The acyl carrier protein from Psychromonadaceae posed a problem of polar recognition. Its binding site, a helical surface bordered by loops, was rich in carboxylates but also held basic, neutral polar and aliphatic side chains. An antibody Fv had to accommodate this mixture while paying the cost of displacing water from it.

Target sequence: MDSLELKTLILEELNNIAPEIEPHEVPDDQDMRDALELDSMDFLNLVTAVSKRTQAAIPEADYPKVLTVNGMVEYLLNVLN

Starting Fv: VH: QVQLVQSGAEVKKPGSSVKVSCKASGGTSNKYVLSWVRQAPGQGLEWMGWIYMANSIANYAQKFQGRVIITADESSNTAYMELNSLKSEDTAVYYCAKIFYIIDDDTGTLILLYLKIWGQGTMVTVSS VL: DIVLTQTPLSLPVSLGDQASISCRSSQSLLDSDGNNDLHWYLQKPGQSPKLLIYKASNRASGVPDRFSGSGSGTDFTLKISRVEAEDLGVYFCSQINDGARTTFGAGTKLELK

A model of the two together, with the target as the first chain:
């Protein structure tokens, strides 16, 4: 999977969890919780959905590394390679 | 949550035209991709075309090229579908639907994925 | 255009039955990213279609886990493990191709015996 595929997957799951969020309005390098007003349950649901679809484990200890879209893409690229 | 609200039912004579509106409400974006799909009574779904509201560029199914005009009013977040030269076989429910899309940053191309949110439908009856 | 062929066109069931609906595509829907770009919609009586499954196997938000999608390439299946009254209606498979052109299967009507 490459960066575009991973970003697409993240945006799909964001939109599934919060249908009001348009993909072109999602900032790549800001904390998604703050920028998109996600509560802790929304963020947990996002990480869980992304982990399931990629079959990549994202332990809670690594959550600080996946707070931004680009951070999550980078994390997943490293784990999947 | 974004909702799509369509204009009311229409009864039309053959040879006339119909213009159906679809307003996106509950959001602040004007960058939607809206698709038009119709369903004749007891029949399946038939795609008619889509429009990217941000640039008002529409794309049409071959069957409807030349008879359908899809437009947008960015200021009101409203798309329109106008079908000309109506026939009895154009009797159908007309739906607008919002497409989930992404933009390929390298090419600027829209990548359309699937229809996510549907309007309530507009019944158009064509009878003599 | 990509032709989607659904079978059966009518599926009579009793409540509690397992149901299985097939969609076959005239071309592979496996894209270069490894995704199967086949989606399922449910149209309940008197309602608009609603997204049920996206990219072959992913349930849309709010869709019960008794619904599952599977398949790859040209052959896809939607299963309902235990049919409930609220599941009755017409199921459509659909795709949007590289040319941004949408097609639908003819539909499968899930109805009581």
């Amino acid at each position: 999977m490459d960066s575009l595929e991973l970003k697409t997957l993240i945006l799909e799951e964001l939109n599934n969890i919060a249908p009001e969020i348009e993909p072109h309005e999602v900032p790549d390098d800001q904390d998604m919780r703050d920028a998109l007003e996600l509560d802790s349950m929304d963020f947990l649901n996002l990480v869980t959905a992304v982990s399931k679809r990629t079959q990549a484990a994202i332990p809670e200890a690594d959550y600080p590394k996946v707070l931004t879209v680009n951070g999550m893409v980078e994390y997943l690229l490293n784990v999947l390679n | 949550q974004v909702q799509l609200v369509q204009s009311g039912a229409e009864v039309k004579k053959p040879g006339s035209s119909v213009k159906v509106s679809c307003k996106a409400s509950g959001g602040t974006s004007n960058k939607y991709v809206l698709s038009w799909v119709r369903q004749a009574p007891g029949q399946g779904l038939e795609w008619m075309g889509w429009i990217y509201m941000a640039n008002s560029i529409a794309n049409y199914a071959q069957k409807f090229q030349g008879r359908v005009i899809i437009t947008a009013d960015e200021s009101s977040n409203t798309a329109y579908m106008e079908l000309n030269s109506l026939k009895s076989e154009d009797t159908a429910v007309y739906y607008c639907a919002k497409i989930f899309y992404i933009i390929d940053d390298d090419t600027g191309t829209l990548i359309l994925l699937y229809l996510k949110i549907w309007g309530q439908g507009t019944m158009v009856t064509v009878s003599s | 255009d990509i032709v989607l062929t659904q079978t059966p066109l009518s599926l009579p069931v009793s409540l509690g039955d397992q149901a299985s609906i097939s969609c076959r595509s005239s071309q592979s829907l496996l894209d270069s990213d490894g995704n199967n770009d086949l989606h399922w919609y449910l149209q309940k009586p008197g309602q608009s279609p609603k997204l049920l499954i996206y990219k072959a196997s992913n349930r849309a938000s709010g869709v019960p886990d008794r619904f599952s999608g599977s398949g790859s390439g040209t052959d896809f299946t939607l299963k309902i493990s235990r049919v409930e009254a609220e599941d009755l209606g017409v199921y459509f498979c659909s795709q949007i191709n590289d040319g941004a052109r949408t097609t639908f299967g003819a539909g499968t009507k899930l109805e009581l015996k």

All structures and effects on binding were computational predictions, and none was measured. The prefixes H: and L: mark the antibody's heavy and light chains, each numbered sequentially, and unprefixed residues belong to the target. The starting design served as the first lead.

## Trial 1

The variant with H:tyrosine 114 to glutamine and L:asparagine 58 to lysine was predicted to have lower affinity. H:Tyr114, in CDR-H3, had grazed Glu12, while L:Asn58, in CDR-L2, had rested against Arg53. The variant could not be placed reliably. A lysine facing arginine might have been repelled, but neither edit was tested alone, and both were discarded.

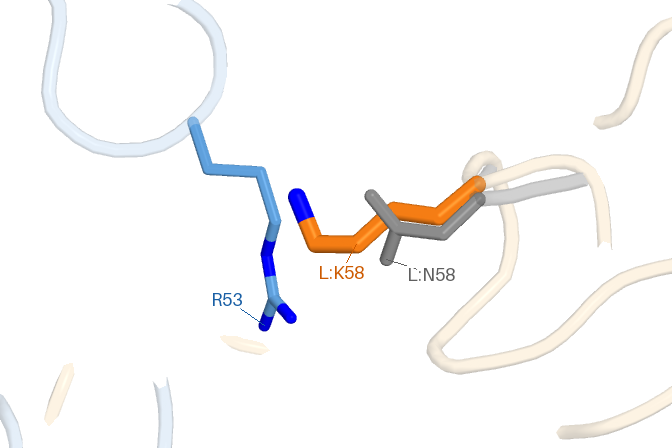
L:asparagine 58 to lysine is overlaid on the earlier pose near Arg53, with the old side chain gray, the new one orange and the target blue. The close-ups each come from a single predicted structure, whose polar contacts are dashed; the description keeps to bonds found in a majority of the models.

## Trial 2

Together, H:tyrosine 32 to histidine, H:leucine 113 to isoleucine and L:alanine 60 to aspartate greatly reduced predicted binding. The original residues had lain against Glu22, against Glu12 and at the edge of Asn16, respectively. Altered packing or added negative charge could have been responsible, but no dependable structure emerged. The lead was unchanged.

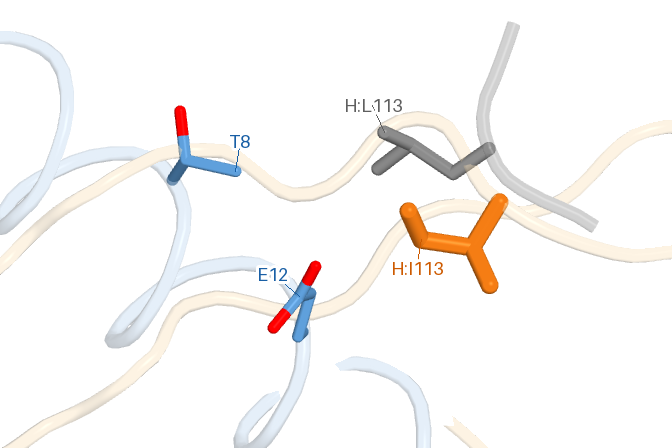
H:leucine 113 to isoleucine is overlaid on the earlier pose beside Thr8 and Glu12.

## Trial 3

Engineered into the current lead, H:lysine 98 to asparagine and H:tyrosine 114 to lysine loosened modelled binding. The salt bridge from H:Lys98 to Glu22 vanished and the antibody shifted. H:Lys114 paired with Glu37 and hydrogen-bonded to the Ala35 backbone, but H:Tyr32 left Glu22 and H:Lys116 lost its hydrogen bond to Asn15. The new contacts apparently did not repay these losses, and the pair was dropped.

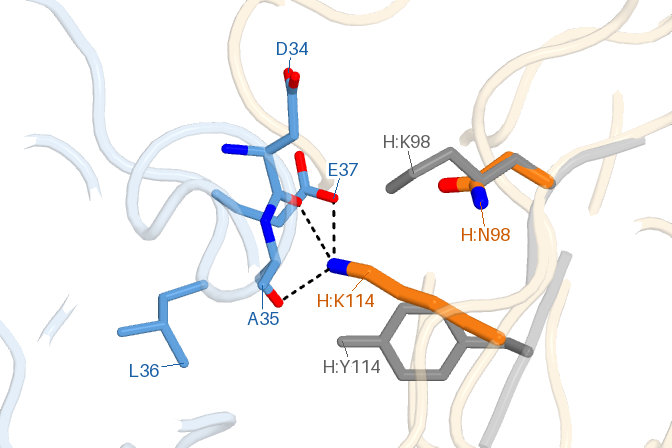
H:tyrosine 114 to lysine and H:lysine 98 to asparagine appear with Asp34, Ala35, Leu36 and Glu37, the old binder overlaid on the new pose.

## Trial 4

With H:serine 29 to arginine and L:asparagine 35 to aspartate, computed binding deteriorated sharply. H:Ser29, in CDR-H1, had hydrogen-bonded to His24, and L:Asn35, in CDR-L1, had brushed Arg53. Both new charges had opposite charges nearby, yet the binding geometry became uncertain. Arginine may have been too bulky for the serine's place, though the edits were not separated. Neither was kept.

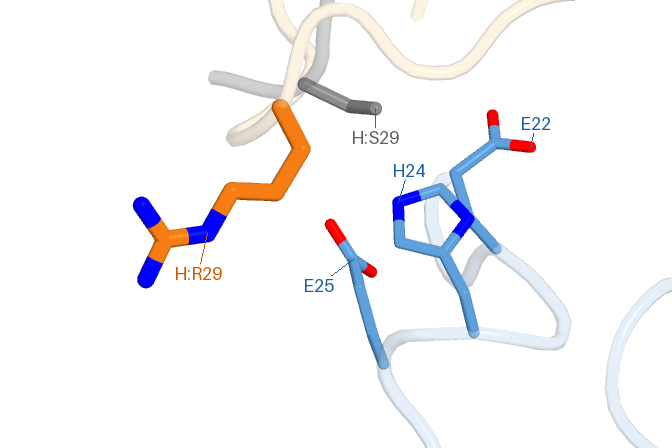
H:serine 29 to arginine is shown with Glu22, His24 and Glu25.

## Trial 5

Given H:tyrosine 114 to arginine alone, expected binding dropped steeply. The tyrosine had only skirted Glu12, and arginine might have formed a salt bridge there, but no credible complex resulted. So light a contact did not explain the loss; perhaps the ring supported the shape of CDR-H3. Tyrosine stayed.

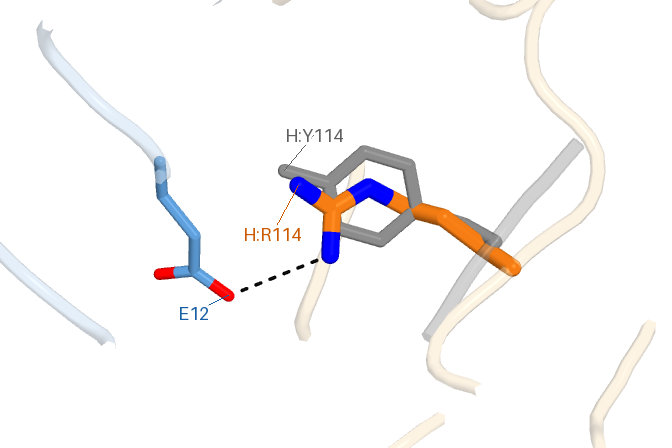
H:tyrosine 114 to arginine is shown beside Glu12.

## Trial 6

The L:asparagine 58 to glutamine variant was predicted to roughly preserve affinity. The longer amide still lay against Arg53, suggesting room for either neutral side chain. L:Arg59 no longer sat close to the like-charged Lys52, but this brought no clear benefit, and the lead stood.

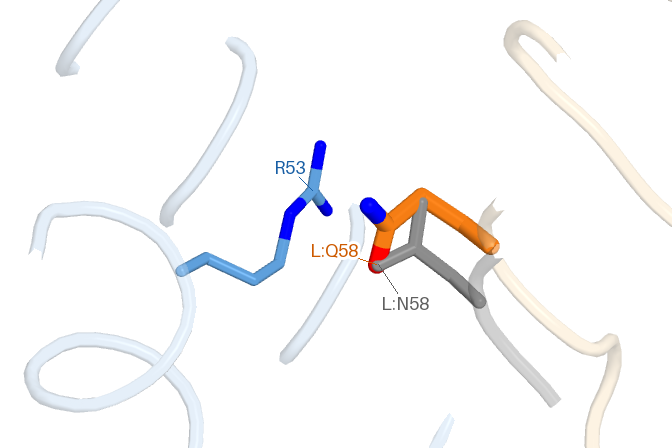
L:asparagine 58 to glutamine is shown beside Arg53.

## Trial 7

Combining H:lysine 98 to arginine, H:phenylalanine 100 to arginine and H:tyrosine 114 to asparagine severely reduced predicted binding. H:Phe100 had covered Leu11, Glu12, Asn15 and Pro23, a patch offering hydrocarbon surface to its ring. The edits removed two aromatic rings and altered the partner of Glu22, leaving no trustworthy model and no single culprit. All were rejected.

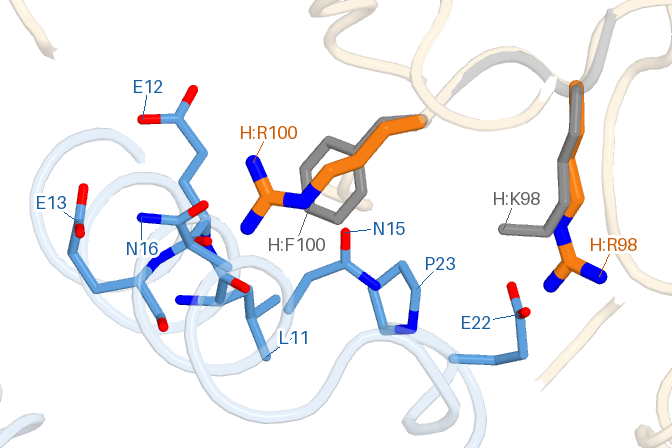
H:phenylalanine 100 to arginine and H:lysine 98 to arginine are overlaid on the earlier pose with Leu11, Glu12, Glu13, Asn15, Asn16, Glu22 and Pro23.

## Trial 8

Introduced together, H:threonine 28 to lysine, H:isoleucine 102 to valine and L:threonine 102 to alanine tightened modelled binding. H:Val102 kept the isoleucine's contact with Thr8 and also met Leu11, possibly because the shorter side chain seated more closely. H:Lys28 just reached Glu25, where threonine had lacked a steady partner, and neither residue at L:102 engaged the target consistently. Credit could not be divided, and all three edits entered the current lead.

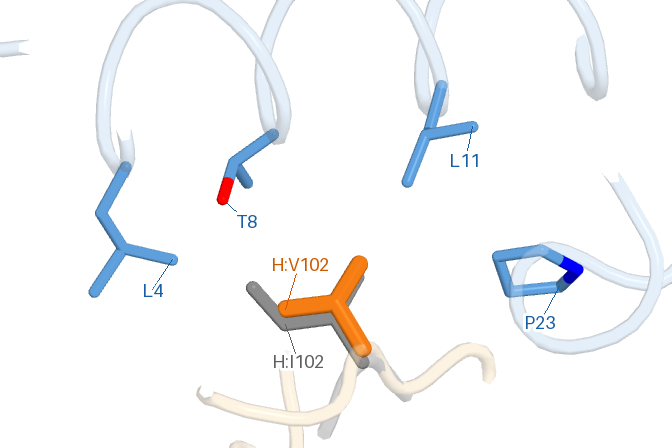
H:isoleucine 102 to valine is shown among Leu4, Thr8, Leu11 and Pro23.

## Trial 9

With H:serine 29 to glycine and H:leucine 113 to serine, computed binding fell far below that of the current lead. H:Gly29 hydrogen-bonded through its backbone to Glu25, replacing the serine's bond to His24 and its packing against Glu22. H:Ser113 hydrogen-bonded to Glu12, where leucine had provided nonpolar cover. The new bonds were probably poor substitutes for the lost contacts, and the pair was set aside.

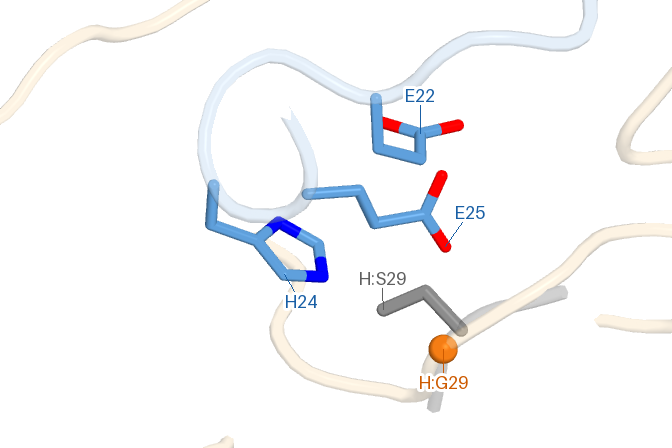
H:serine 29 to glycine is shown with Glu22, His24 and Glu25.

## Trial 10

Given H:tyrosine 114 to alanine, L:aspartate 33 to asparagine and L:serine 61 to aspartate, expected binding dropped heavily. In the current lead, H:Tyr114 rested on Glu12, L:Asp33 lay near the like-charged Asp2 and Glu5, and L:Ser61 made a backbone hydrogen bond to Asn16. The variant's placement was unreliable. Any relief of repulsion was perhaps outweighed by losing the ring or adding a carboxylate elsewhere. The lead remained.

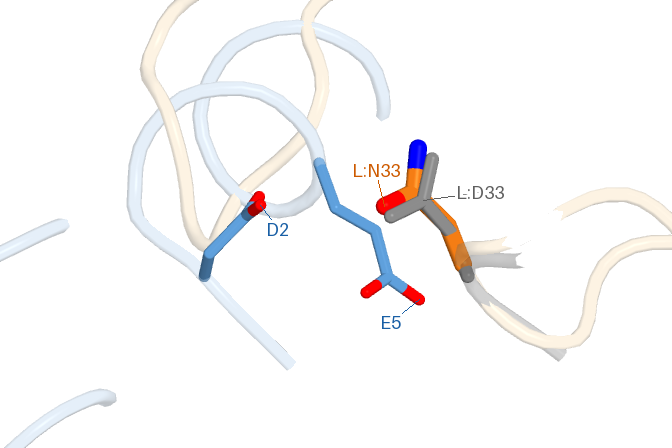
L:aspartate 33 to asparagine is overlaid on the earlier pose near Asp2 and Glu5.

## Trial 11

The L:alanine 60 to glutamine variant was predicted to have higher affinity and became the current lead. Like alanine, this CDR-L2 glutamine only grazed Asn16, so its own contact did not explain the gain. Elsewhere, L:Asn35 acquired a hydrogen bond to Glu5, although L:Asp31 also approached that carboxylate. The benefit may have been indirect.

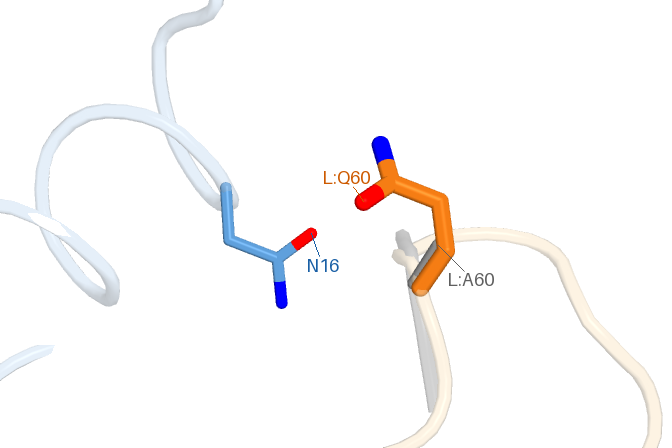
L:alanine 60 to glutamine is shown beside Asn16.

## Trial 12

Changing L:serine 61 to methionine left predicted binding about as it was. The hydrogen bond to Asn16 survived, as befitted a bond made by the backbone. Methionine additionally reached Ile17, and L:Asp31 no longer lay close to Glu5, but neither change yielded a clear advantage. Serine was retained.

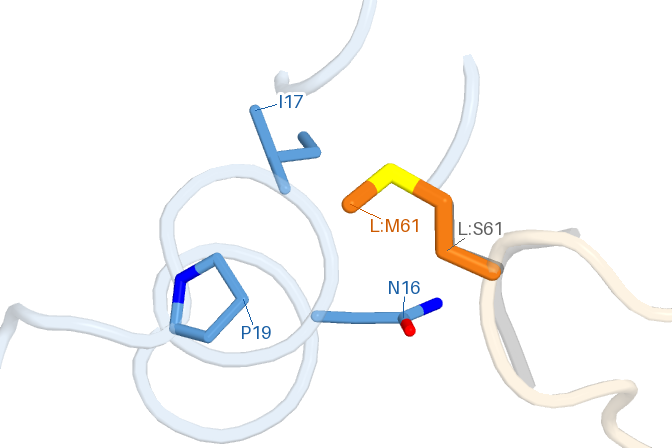
L:serine 61 to methionine is shown with Asn16, Ile17 and Pro19.

## Trial 13

Placed in the current lead, H:tyrosine 101 to lysine drastically loosened modelled binding. This CDR-H3 tyrosine had hydrogen-bonded to His24, and the variant had no well-defined placement. A flexible cation was probably a poor replacement for a rigid ring beside histidine, and the edit was discarded.

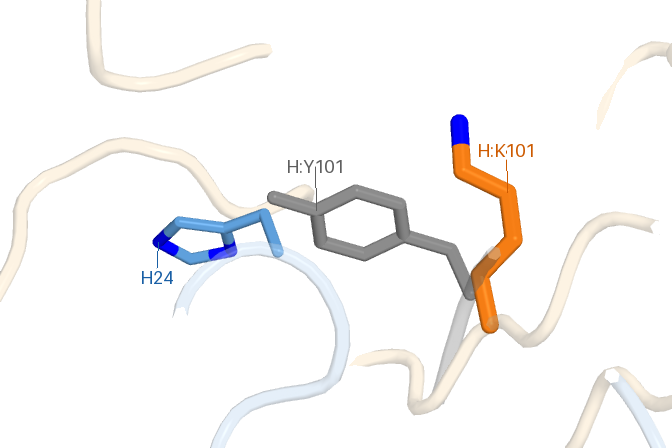
H:tyrosine 101 to lysine is overlaid on the earlier pose beside His24.

## Trial 14

With H:phenylalanine 100 to glutamate, computed binding deteriorated greatly. The edit removed the ring from Leu11, Asn15 and Pro23 and put a carboxylate where it would face Glu12. No reliable complex was obtained. Together with trial 7, this suggested that the patch suited a nonpolar ring better than either charge. Phenylalanine stayed.

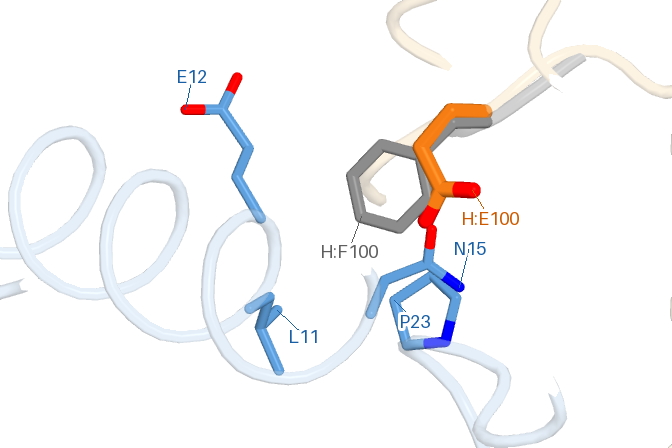
H:phenylalanine 100 to glutamate is overlaid on the earlier pose among Leu11, Glu12, Asn15 and Pro23.

## Trial 15

Given H:leucine 112 to aspartate, expected binding dropped sharply. The leucine had no persistent target contact, so lost interface packing could not explain why the model became uncertain. The aspartate may have disturbed CDR-H3 or brought negative charge too near Glu12. It was not adopted.

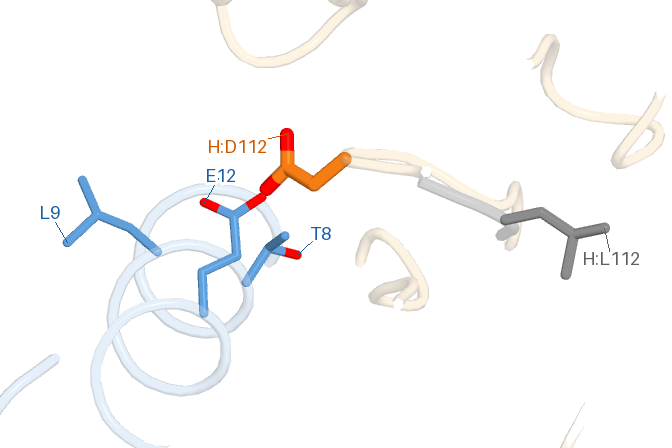
H:leucine 112 to aspartate is overlaid on the earlier pose near Thr8, Leu9 and Glu12.

## Trial 16

The variant with H:lysine 28 to asparagine and L:aspartate 33 to asparagine was predicted to have higher affinity, and both edits were kept. H:Asn28 brushed Glu25 much as lysine had. L:Asn33 still lay against Glu5 but no longer presented a negative charge to it or to Asp2. Relief of repulsion was the likelier explanation, although neither edit was isolated. The same light-chain edit had appeared in trial 10, where its companions may have masked a benefit.

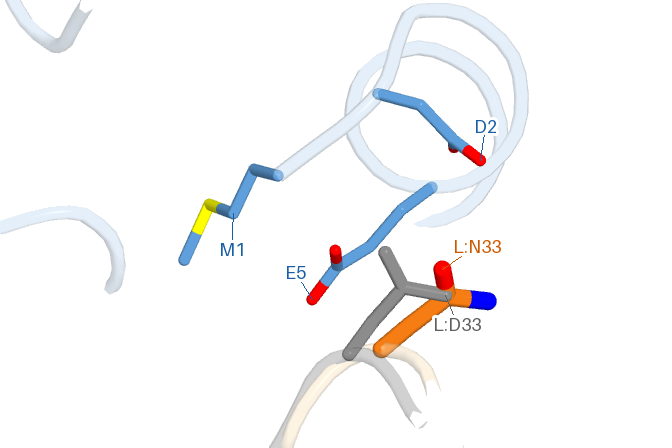
L:aspartate 33 to asparagine is shown with Met1, Asp2 and Glu5.

## The resulting design

The variant from trial 16 was the best overall. It differed from the start by H:Asn28, H:Val102, L:Asn33, L:Gln60 and L:Ala102. Its predicted binding was far better, though the modelled interface was only moderately certain.

Final Fv: VH: QVQLVQSGAEVKKPGSSVKVSCKASGGNSNKYVLSWVRQAPGQGLEWMGWIYMANSIANYAQKFQGRVIITADESSNTAYMELNSLKSEDTAVYYCAKIFYVIDDDTGTLILLYLKIWGQGTMVTVSS VL: DIVLTQTPLSLPVSLGDQASISCRSSQSLLDSNGNNDLHWYLQKPGQSPKLLIYKASNRQSGVPDRFSGSGSGTDFTLKISRVEAEDLGVYFCSQINDGARATFGAGTKLELK

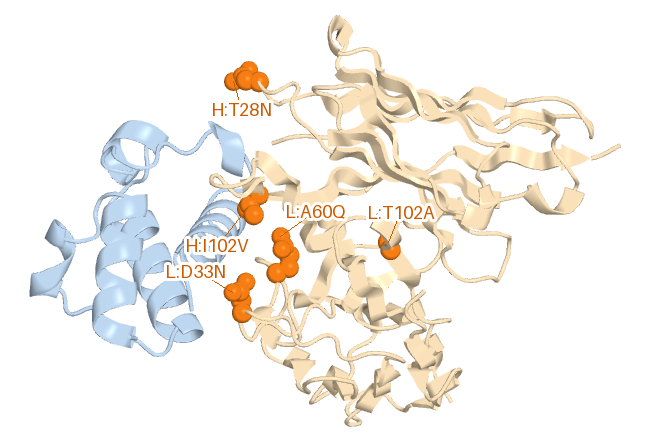
The final complex is shown with the target pale blue, the binder pale orange and the side chains that differ from the start as orange spheres.

## What the predictions favored

The predictions favored an aromatic and aliphatic CDR-H3 against the target's first helix: H:Phe100 over Glu12, Asn15 and Pro23, H:Val102 on Thr8, H:Ile111 on Leu4, and H:Leu113 and H:Tyr114 at Glu12. H:Tyr101 and H:Leu112 also appeared worth preserving, despite lacking steady contacts in the final model.

Charges served in specific pairs: H:Lys98 with Glu22, H:Asp105 with Lys7 and L:Lys55 with Glu12. H:Lys116 hydrogen-bonded to Asn15. Neutral polar groups suited the margins, with H:Ser29 at His24, L:Asn33 at Glu5, an amide at L:58 beside Arg53, and L:Tyr54 and the L:61 backbone at Asn16.

The changes to avoid were replacing the aromatic residues of CDR-H3 with charged ones, placing carboxylates near the target's own and, more tentatively, trading packing for isolated hydrogen bonds. Although the target was acidic, added positive charge did not in itself assure better predicted binding.